Designing a minibinder against a heme-binding protein from Erwinia

The chemical problem at this site is to cover nonpolar surface that has charged groups all around it. The target, a heme-binding protein from Erwinia, presents a mostly helical patch where aromatic and aliphatic side chains lie among glutamates, arginines, glutamines and histidines. Burying nonpolar atoms is generally favorable, whereas taking water away from a polar group is costly unless that group finds a new partner.

Target sequence: MSGYNAVVSSQPEGWSDKTVASQIQPSRSFKLADALLLGQFVREHAAEFGVPVVFSMVDAQGTQRHFFSMDHAMLISHQLAYQKAWTAASLRMTTEKLGQQVQPDMELAGLQYTPGICCIGGGLPFWSGGQLLGAVGVSGGRVYQDIAIARFALAQFSRTRYPLEYSHHYKELACIQAQRG

Starting binder, 72 residues: GAEERAKEEIEELAEDLKEEIEETISEYKNGEKDKEEFEFVIKFAIVMFKKNVKDTLEEFEEEEEEEEEEEE

This is the structural model for those sequences.
């Protein structure tokens, strides 16, 4: 349930049942300055809780726009942070949800073996007005720490810069995807 | 006025925090989160609540200062 509701309870008109025509306005571009600000929130939150992380942010085309490694972050996290962000943007779902969907007997079970795909939580896509802007990837702590750091950074961005739509649970992502349909 | 808007914003923040806590407790009781994860998420939510309340109070103080200047 989530910080998604707690932070984005003031969703902009993009969350209403607006038509595709109302979403054809010039698309919002996630600028470098926005990526830097989101990264600042991640770094501050991670430092607040003593969790050294690596941060990656990719845009809707999968292009990495910002990246940093905090002091003492683990080597593997440099690769994982990017893979989490890229996977989340590519599939338009959190890597936590993907991890649930690659379990045995699930339809996507084979996807976890695809090079470049990361099924470990900490990758979160985000939208504005129903348009995918990109995704963030955080790696370095326990999985729940990575997820919380990313989620609360998106929440802080939404409060201070402009509203974003995001979720760390697969049920909320399905709702967002249906609205785009 | 400014006082009413600030109060309403703080009440909304408190309700959001309550919902986060209730969901996190439910996840802990259902075994979806262990104790360490539960404590981390709760602490994080409280820190964000404090920050948001502080920001709201600063906006309130700025708005009251502007109103007092206009009255004189």
């Amino acid at each position: 349930m989530s910080g998604y509701n707690a932070v984005v309870s003031s969703q902009p008109e993009g969350w209403s049942d607006k038509t595709v025509a109302s979403q054809i306005q010039p698309s919002r571009s996630f600028k470098l300055a926005d990526a830097l600000l989101l990264g600042q929130f991640v770094r501050e939150h991670a430092a607040e809780f003593g969790v050294p992380v690596v941060f990656s942010m990719v845009d809707a085309q999968g292009t990495q726009r910002h990246f940093f490694s905090m002091d003492h972050a683990m080597l593997i996290s440099h690769q994982l942070a990017y893979q989490k962000a890229w996977t989340a943007a590519s599939l338009r779902m959190t890597t936590e949800k993907l991890g649930q969907q690659v379990q045995p007997d699930m339809e996507l079970a084979g996807l976890q073996y695809t090079p470049g795909i990361c099924c470990i939580g900490g990758g979160l896509p985000f939208w504005s007005g129903g348009q995918l802007l990109g995704a963030v990837g955080v790696s370095g702590g326990r999985v729940y720490q990575d997820i919380a750091i990313a989620r609360f950074a998106l929440a802080q961005f939404s409060r201070t810069r402009y509203p974003l739509e995001y979720s760390h649970h697969y049920k909320e992502l399905a709702c967002i995807q249906a609205q785009r349909g | 006025g400014a006082e009413e808007r600030a109060k309403e914003e703080i009440e909304e923040l408190a309700e959001d925090l309550k919902e986060e806590i209730e969901e996190t407790i439910s996840e802990y009781k259902n075994g979806e989160k262990d104790k360490e994860e539960f404590e981390f998420v709760i602490k994080f939510a409280i820190v964000m609540f404090k920050k948001n309340v502080k920001d709201t109070l600063e906006e309130f103080e700025e708005e009251e200062e502007e109103e007092e200047e206009e009255e004189e």

The structures described here are computed, and every effect on binding comes from a prediction model's assessment of the interface rather than from a measurement.

In the starting model, the binder's second helix lays Phe40, Phe44, Val47 and Met48 across a target surface that includes Phe49, Tyr144, Ala148 and Phe152. Binder Glu20, on the first helix, pairs with target Arg151, and binder Glu36, on the second, pairs with target Arg142. Each step is compared with the parent sequence, meaning the best design so far, and replacements are carried forward only when the variant ranks better.

Step 1. Glu20Pro, in the first helix, ranks worse. The glutamate forms a salt bridge with target Arg151, which proline cannot do. Proline also lacks the backbone amide hydrogen that a helix relies on, so both the lost charge and a distorted helix may contribute. The variant cannot be placed reliably on the target, which leaves its contacts unknown.

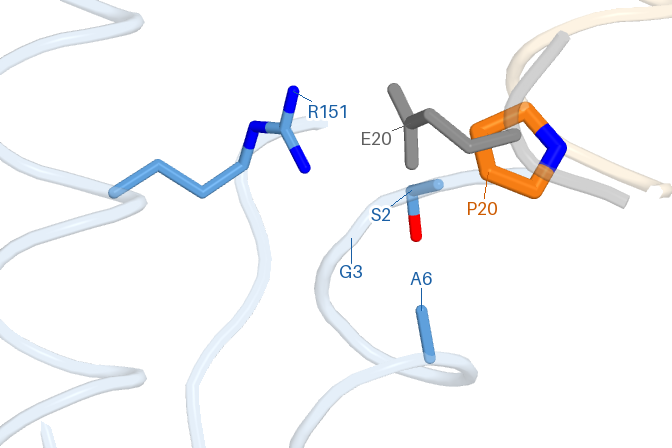
Glu20Pro is overlaid on the parent's pose near target Arg151, with the old side chain in gray, the new one in orange and target residues in blue. Dashes in these pictures mark polar contacts in a single prediction; the description keeps to bonds found in a majority of the models.

Step 2. Lys51Arg, in the second helix, leaves predicted binding essentially unchanged. The lysine rests against target Gln156, while the arginine forms a salt bridge with target Glu44 and the binder shifts its position. The new ion pair brings no net gain, perhaps because it only repays the cost of taking its charges out of water. Lys51 stays.

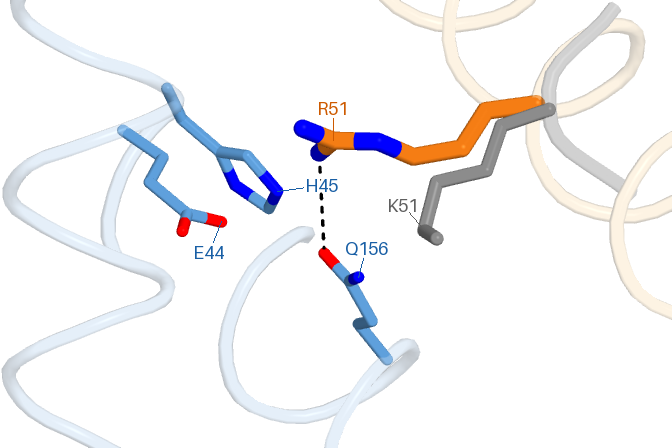
Lys51Arg is shown with target Glu44, His45 and Gln156.

Step 3. With Phe44Met, in the second helix, predicted binding is greatly improved. The phenylalanine contacts target His45, Phe49, Ala148, Ile149 and Phe152, and methionine keeps all of these except His45. Since it gains no partner, the contacts alone do not explain so large an effect. A plausible reading is that a flexible, unbranched side chain fits between the target's aromatic rings more comfortably than another rigid ring does. Met44 enters the parent sequence.

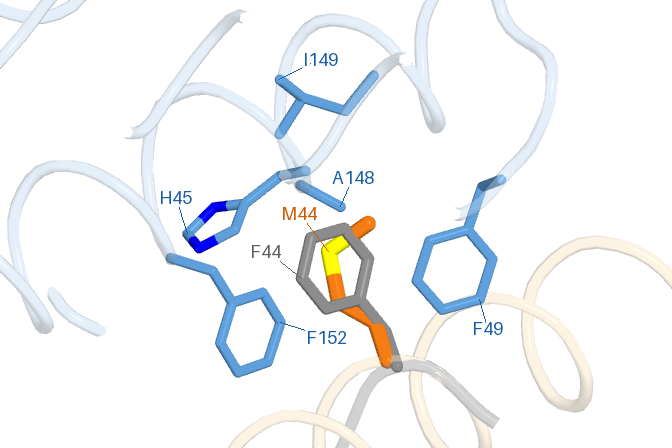
Phe44Met is shown among target His45, Phe49, Ala148, Ile149 and Phe152.

Step 4. Glu20Lys is computed to be unfavorable. Lysine still lies against target Phe152, as the glutamate does, but the salt bridge to target Arg151 is gone and the binder moves. A new hydrogen bond from binder Asn52 to target Gln156 does not make up the difference. Both replacements of Glu20 so far remove the acid and rank worse, which suggests that pairing with Arg151 matters.

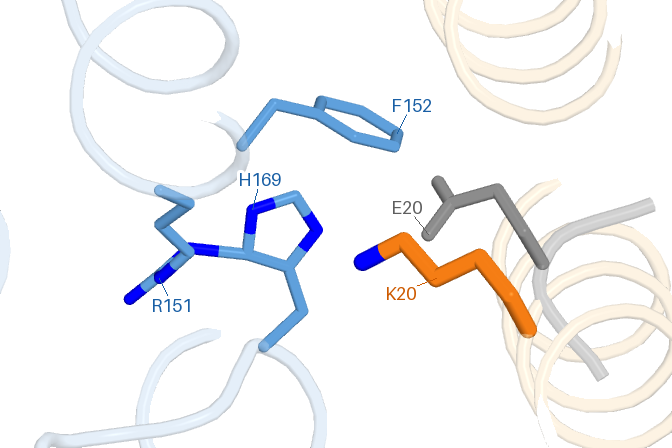
Glu20Lys is shown with target Arg151, Phe152 and His169.

Step 5. Glu27Ala, in the first helix, ranks about level with the parent sequence. The glutamate touches and hydrogen bonds to His169, in a target loop, whereas alanine makes no lasting contact. That bond appears to be worth little, as is common where water can serve as an alternative partner. The replacement is not kept.

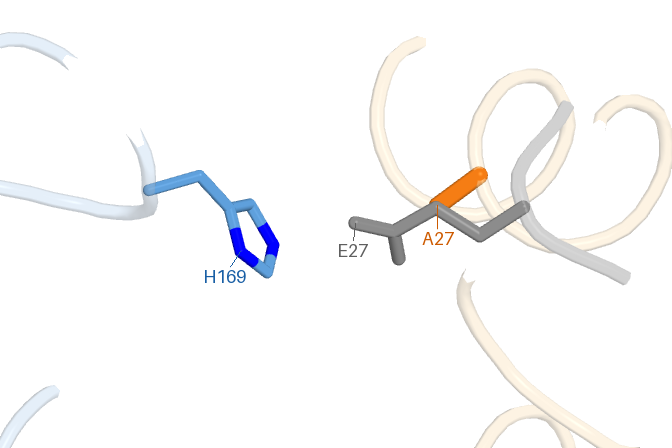
Glu27Ala is shown beside target His169.

Step 6. After Leu13Gln, also in the first helix, predicted binding is about the same. Leucine lies against target Arg159, and glutamine only grazes it. Elsewhere, binder Glu23 gains a hydrogen bond to target His169 and binder Met48 reaches target Ala155. These gains may offset the loss, or the leucine contact may simply be minor. Leu13 remains.

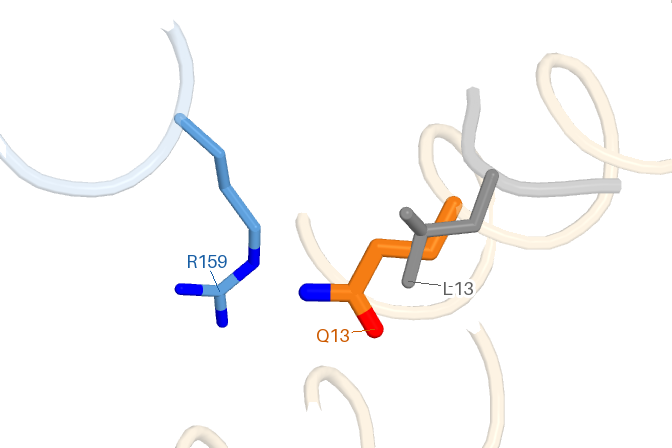
Leu13Gln is shown next to target Arg159.

Step 7. Val47Ser, in the second helix, ranks better. Valine sits against target Glu48 and Phe49 but has nothing to offer a carboxylate. Serine keeps the Phe49 contact and hydrogen bonds to Glu48, so a small hydroxyl side chain seems to suit this border between polar and nonpolar surface. Other adjustments may contribute: binder Glu9 meets target Arg159, binder Asn52 hydrogen bonds to target Gln156, and binder Met48 exchanges target His45 for Ala155. Ser47 is carried forward with Met44.

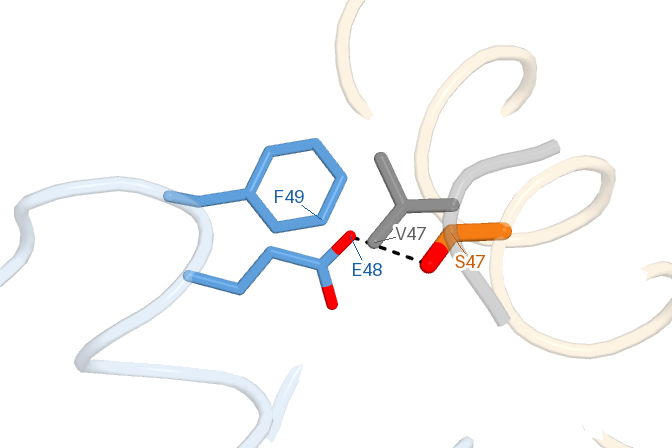
Val47Ser is shown with target Glu48 and Phe49.

Step 8. Lys51Arg, now in the parent sequence containing Met44 and Ser47, is computed to be neutral. Here the lysine already has a salt bridge with target Glu44, and arginine forms one with target Glu48 instead. Binder Glu9 also loses its packing against target Arg159. Trading one acidic partner for another apparently gains nothing, and the lysine is retained.

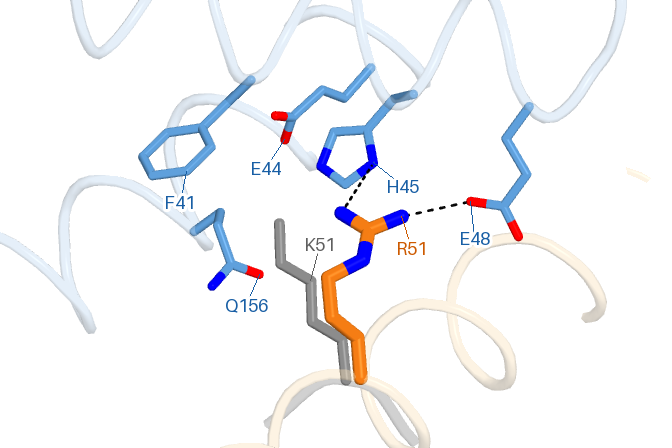
Lys51Arg is shown with target Phe41, Glu44, His45, Glu48 and Gln156.

Step 9. Phe40Tyr, in the second helix, sharply reduces predicted binding. The phenylalanine nestles among target Phe49, Val51, Tyr144, Gln145 and Ala148, and tyrosine retains all but Val51. The only chemical difference is a hydroxyl at the tip of the ring. The likely inference is that this pocket has no room for it, or buries it without a good hydrogen bond partner.

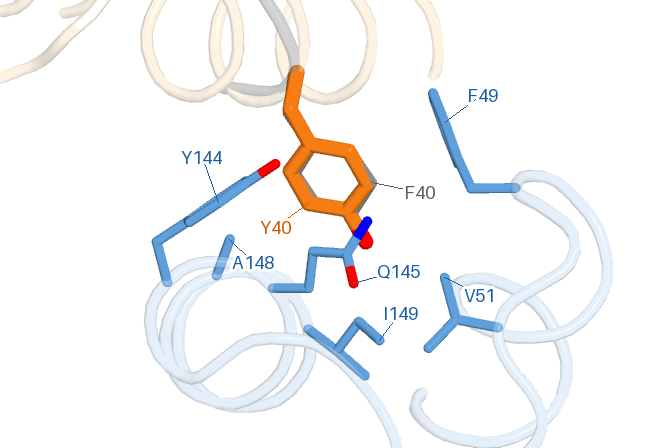
Phe40Tyr is shown among target Phe49, Val51, Tyr144, Gln145 and Ala148.

Step 10. Glu27Asp and Glu36Gly together rank worse. Position 27 hardly engages the target either way, brushing His168 before and His169 after. At position 36, glycine gives up the salt bridge to target Arg142 and most of the contact with target Tyr144. Binder Asn52 also loses its hydrogen bond to target Gln156. Glycine may loosen the second helix as well as remove contacts, but the two replacements are not separated, and neither is kept.

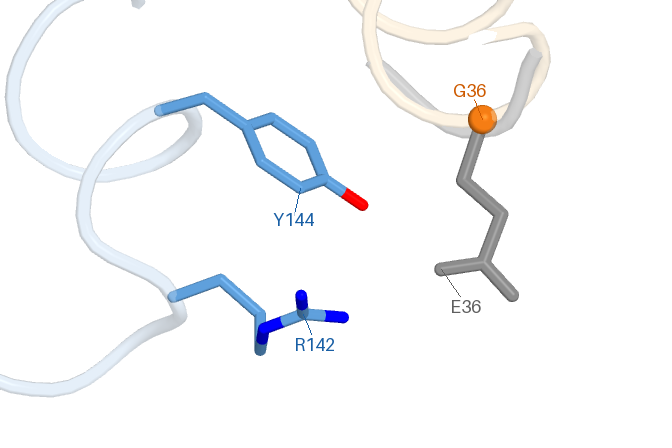
Glu36Gly is shown with target Arg142 and Tyr144.

Step 11. Glu9Gln, in the first helix, makes no appreciable difference to predicted binding. The glutamate lies against target Arg159 and forms a salt bridge with it. The neutral amide has no persistent contact, and the binder settles in a shifted position. This ion pair therefore looks dispensable, although Glu9 stays in the parent sequence.

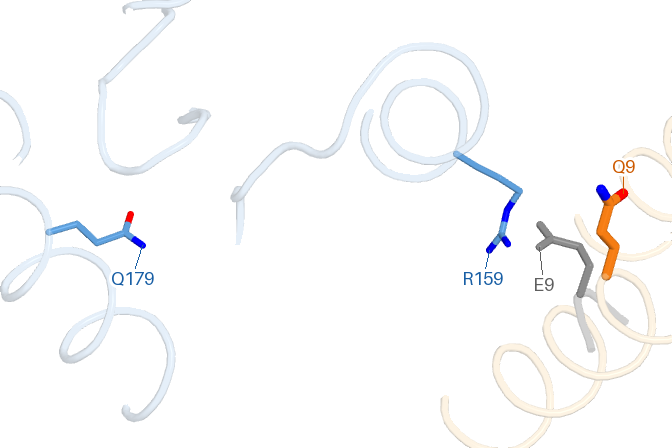
Glu9Gln is shown with target Arg159 and Gln179.

Step 12. Arg5Gln with Glu36Lys leaves the ranking about unchanged. Position 5, in the first helix, has no regular target partner with either side chain. Lys36 puts a positive charge near target Arg142 in place of a salt bridge, and binder Glu9 loses its hold on target Arg159. Tolerance of this charge reversal suggests that the Arg142 bridge is not essential, and that its loss alone is unlikely to explain step 10. Neither replacement is adopted.

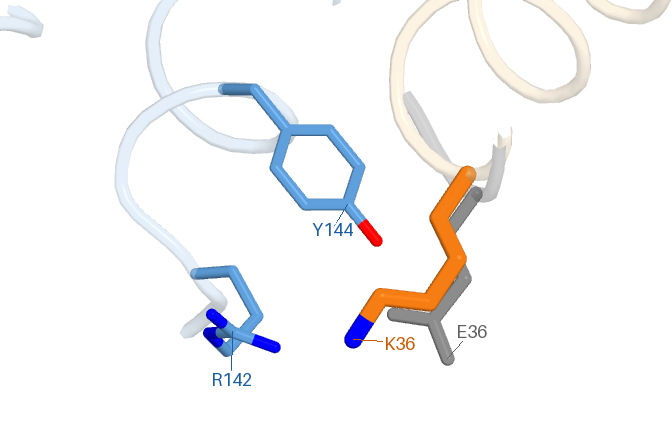
Glu36Lys is shown near target Arg142 and Tyr144.

Step 13. The combination of Thr24Asn and Met48Phe is computed to be favorable. Position 24, in the first helix, makes no sustained target contact before or after. At position 48, phenylalanine keeps methionine's contacts with target Phe152, Ala155 and Gln156 and extends to Arg159. Some packing is lost, between binder Val41 and target Phe152 and from binder Glu9 and Asn52 to target Arg159. Broader coverage of the target helix by the ring is a reasonable explanation, though an indirect effect of Asn24 cannot be excluded. Both join the parent sequence.

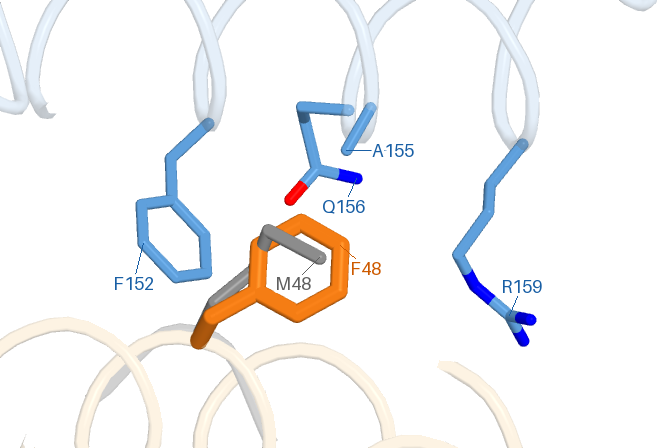
Met48Phe is shown with target Phe152, Ala155, Gln156 and Arg159.

Step 14. Phe40Thr ranks far worse. Of the pocket formed by target Phe49, Val51, Tyr144, Gln145 and Ala148, the short threonine reaches only Tyr144. Binder Lys43 also comes off target Phe49, and a new hydrogen bond from binder Glu27 to target His169 does not compensate. Taken with the tyrosine result, this points to a pocket that needs to be filled by a large, wholly nonpolar side chain.

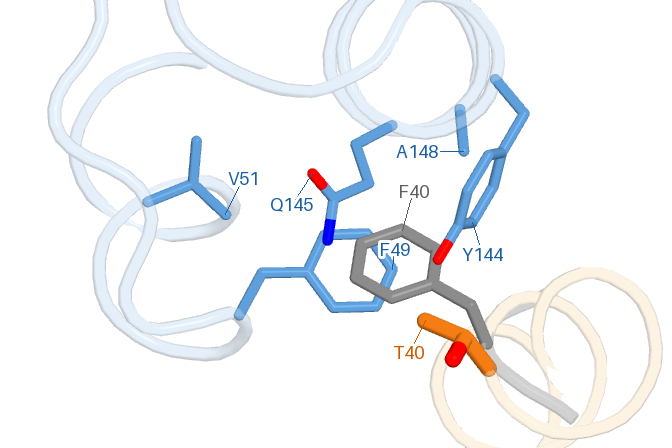
Phe40Thr is shown among target Phe49, Val51, Tyr144, Gln145 and Ala148.

Step 15. When Phe48Gly is combined with Lys51Ala, predicted binding is greatly reduced. Glycine loses the ring's contacts with target Phe152, Ala155, Gln156 and Arg159, while alanine loses only the lysine's glancing contacts with target Glu44 and Gln156. Binder Asn52 no longer hydrogen bonds to target Gln156 and Arg159, and binder Phe40 parts from target Val51. New contacts from binder Glu27 to target His169 and binder Val41 to target Phe152 do not restore the ranking. The missing ring, perhaps with a less stable helix, is the likelier cause, but this step does not isolate it.

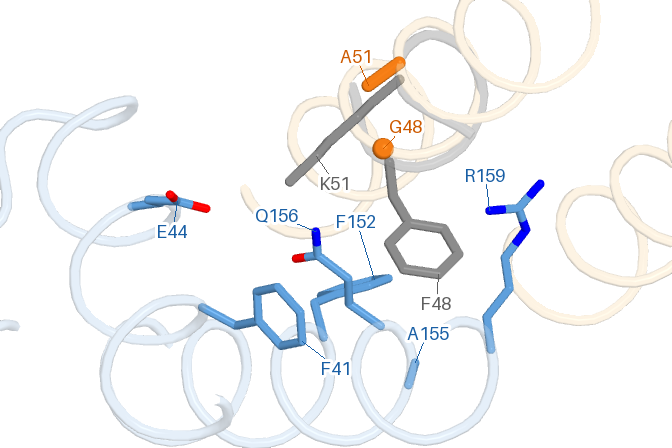
Phe48Gly and Lys51Ala are shown with target Glu44, Phe152, Ala155, Gln156 and Arg159.

Step 16. Glu27Lys ranks about the same as the parent sequence and is not kept. In this parent the glutamate has no stable target contact, and lysine just skims target His169. As with alanine in step 5, the charge at this position seems to matter little.

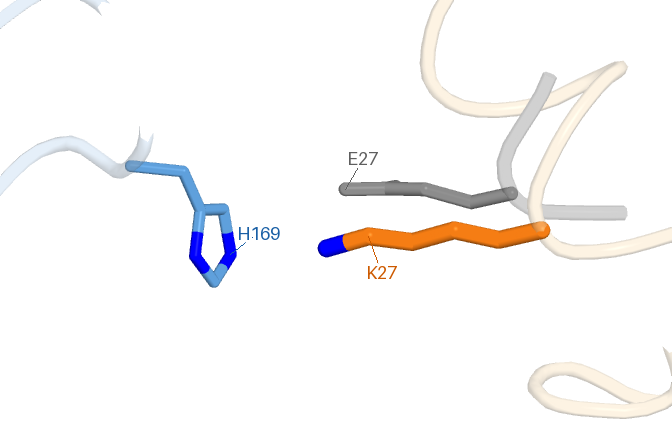
Glu27Lys is shown beside target His169.

The best design overall is the one from step 13, carrying Thr24Asn, Phe44Met, Val47Ser and Met48Phe. It ranks far better than the starting binder, and its interface is predicted with confidence.

Final sequence: GAEERAKEEIEELAEDLKEEIEENISEYKNGEKDKEEFEFVIKMAISFFKKNVKDTLEEFEEEEEEEEEEEE

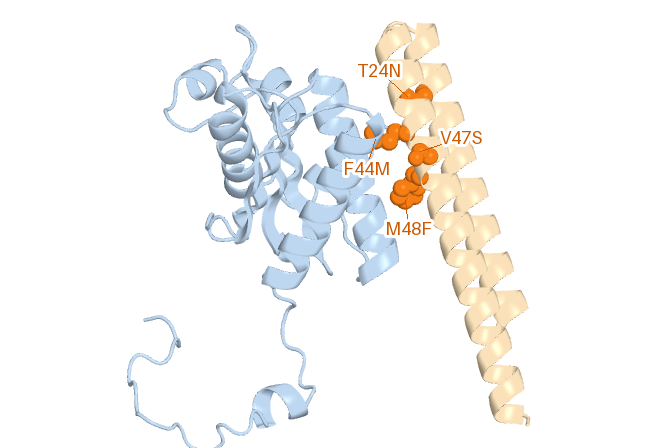
The final complex is shown with the target in pale blue, the binder in pale orange and the side chains that differ from the start as orange spheres.

For this target, the predictions favor a helix that carries the interface on binder positions 40, 44 and 48, each with a nonpolar side chain of suitable shape. Position 40 prefers phenylalanine in the pocket bounded by target Phe49, Val51 and Tyr144. Position 44 does much better with flexible methionine than with phenylalanine against target Phe49, Ile149 and Phe152. Position 48 appears to suit an aromatic ring spanning target Phe152 to Arg159, although the evidence comes from paired replacements.

Around this core, the predictions favor an acid at position 20 facing target Arg151 and a small hydrogen bond donor at position 47 facing target Glu48. Binder Asn52 hydrogen bonds to target Gln156 and Arg159 in the final model, but its value is not tested directly. Positions 9, 13, 27 and 51 tolerate the single replacements tried, so adjusting their contacts offers little expected gain. The changes to avoid are a hydroxyl-bearing or small side chain at position 40, proline or a positive charge at position 20, and probably glycine within the second helix.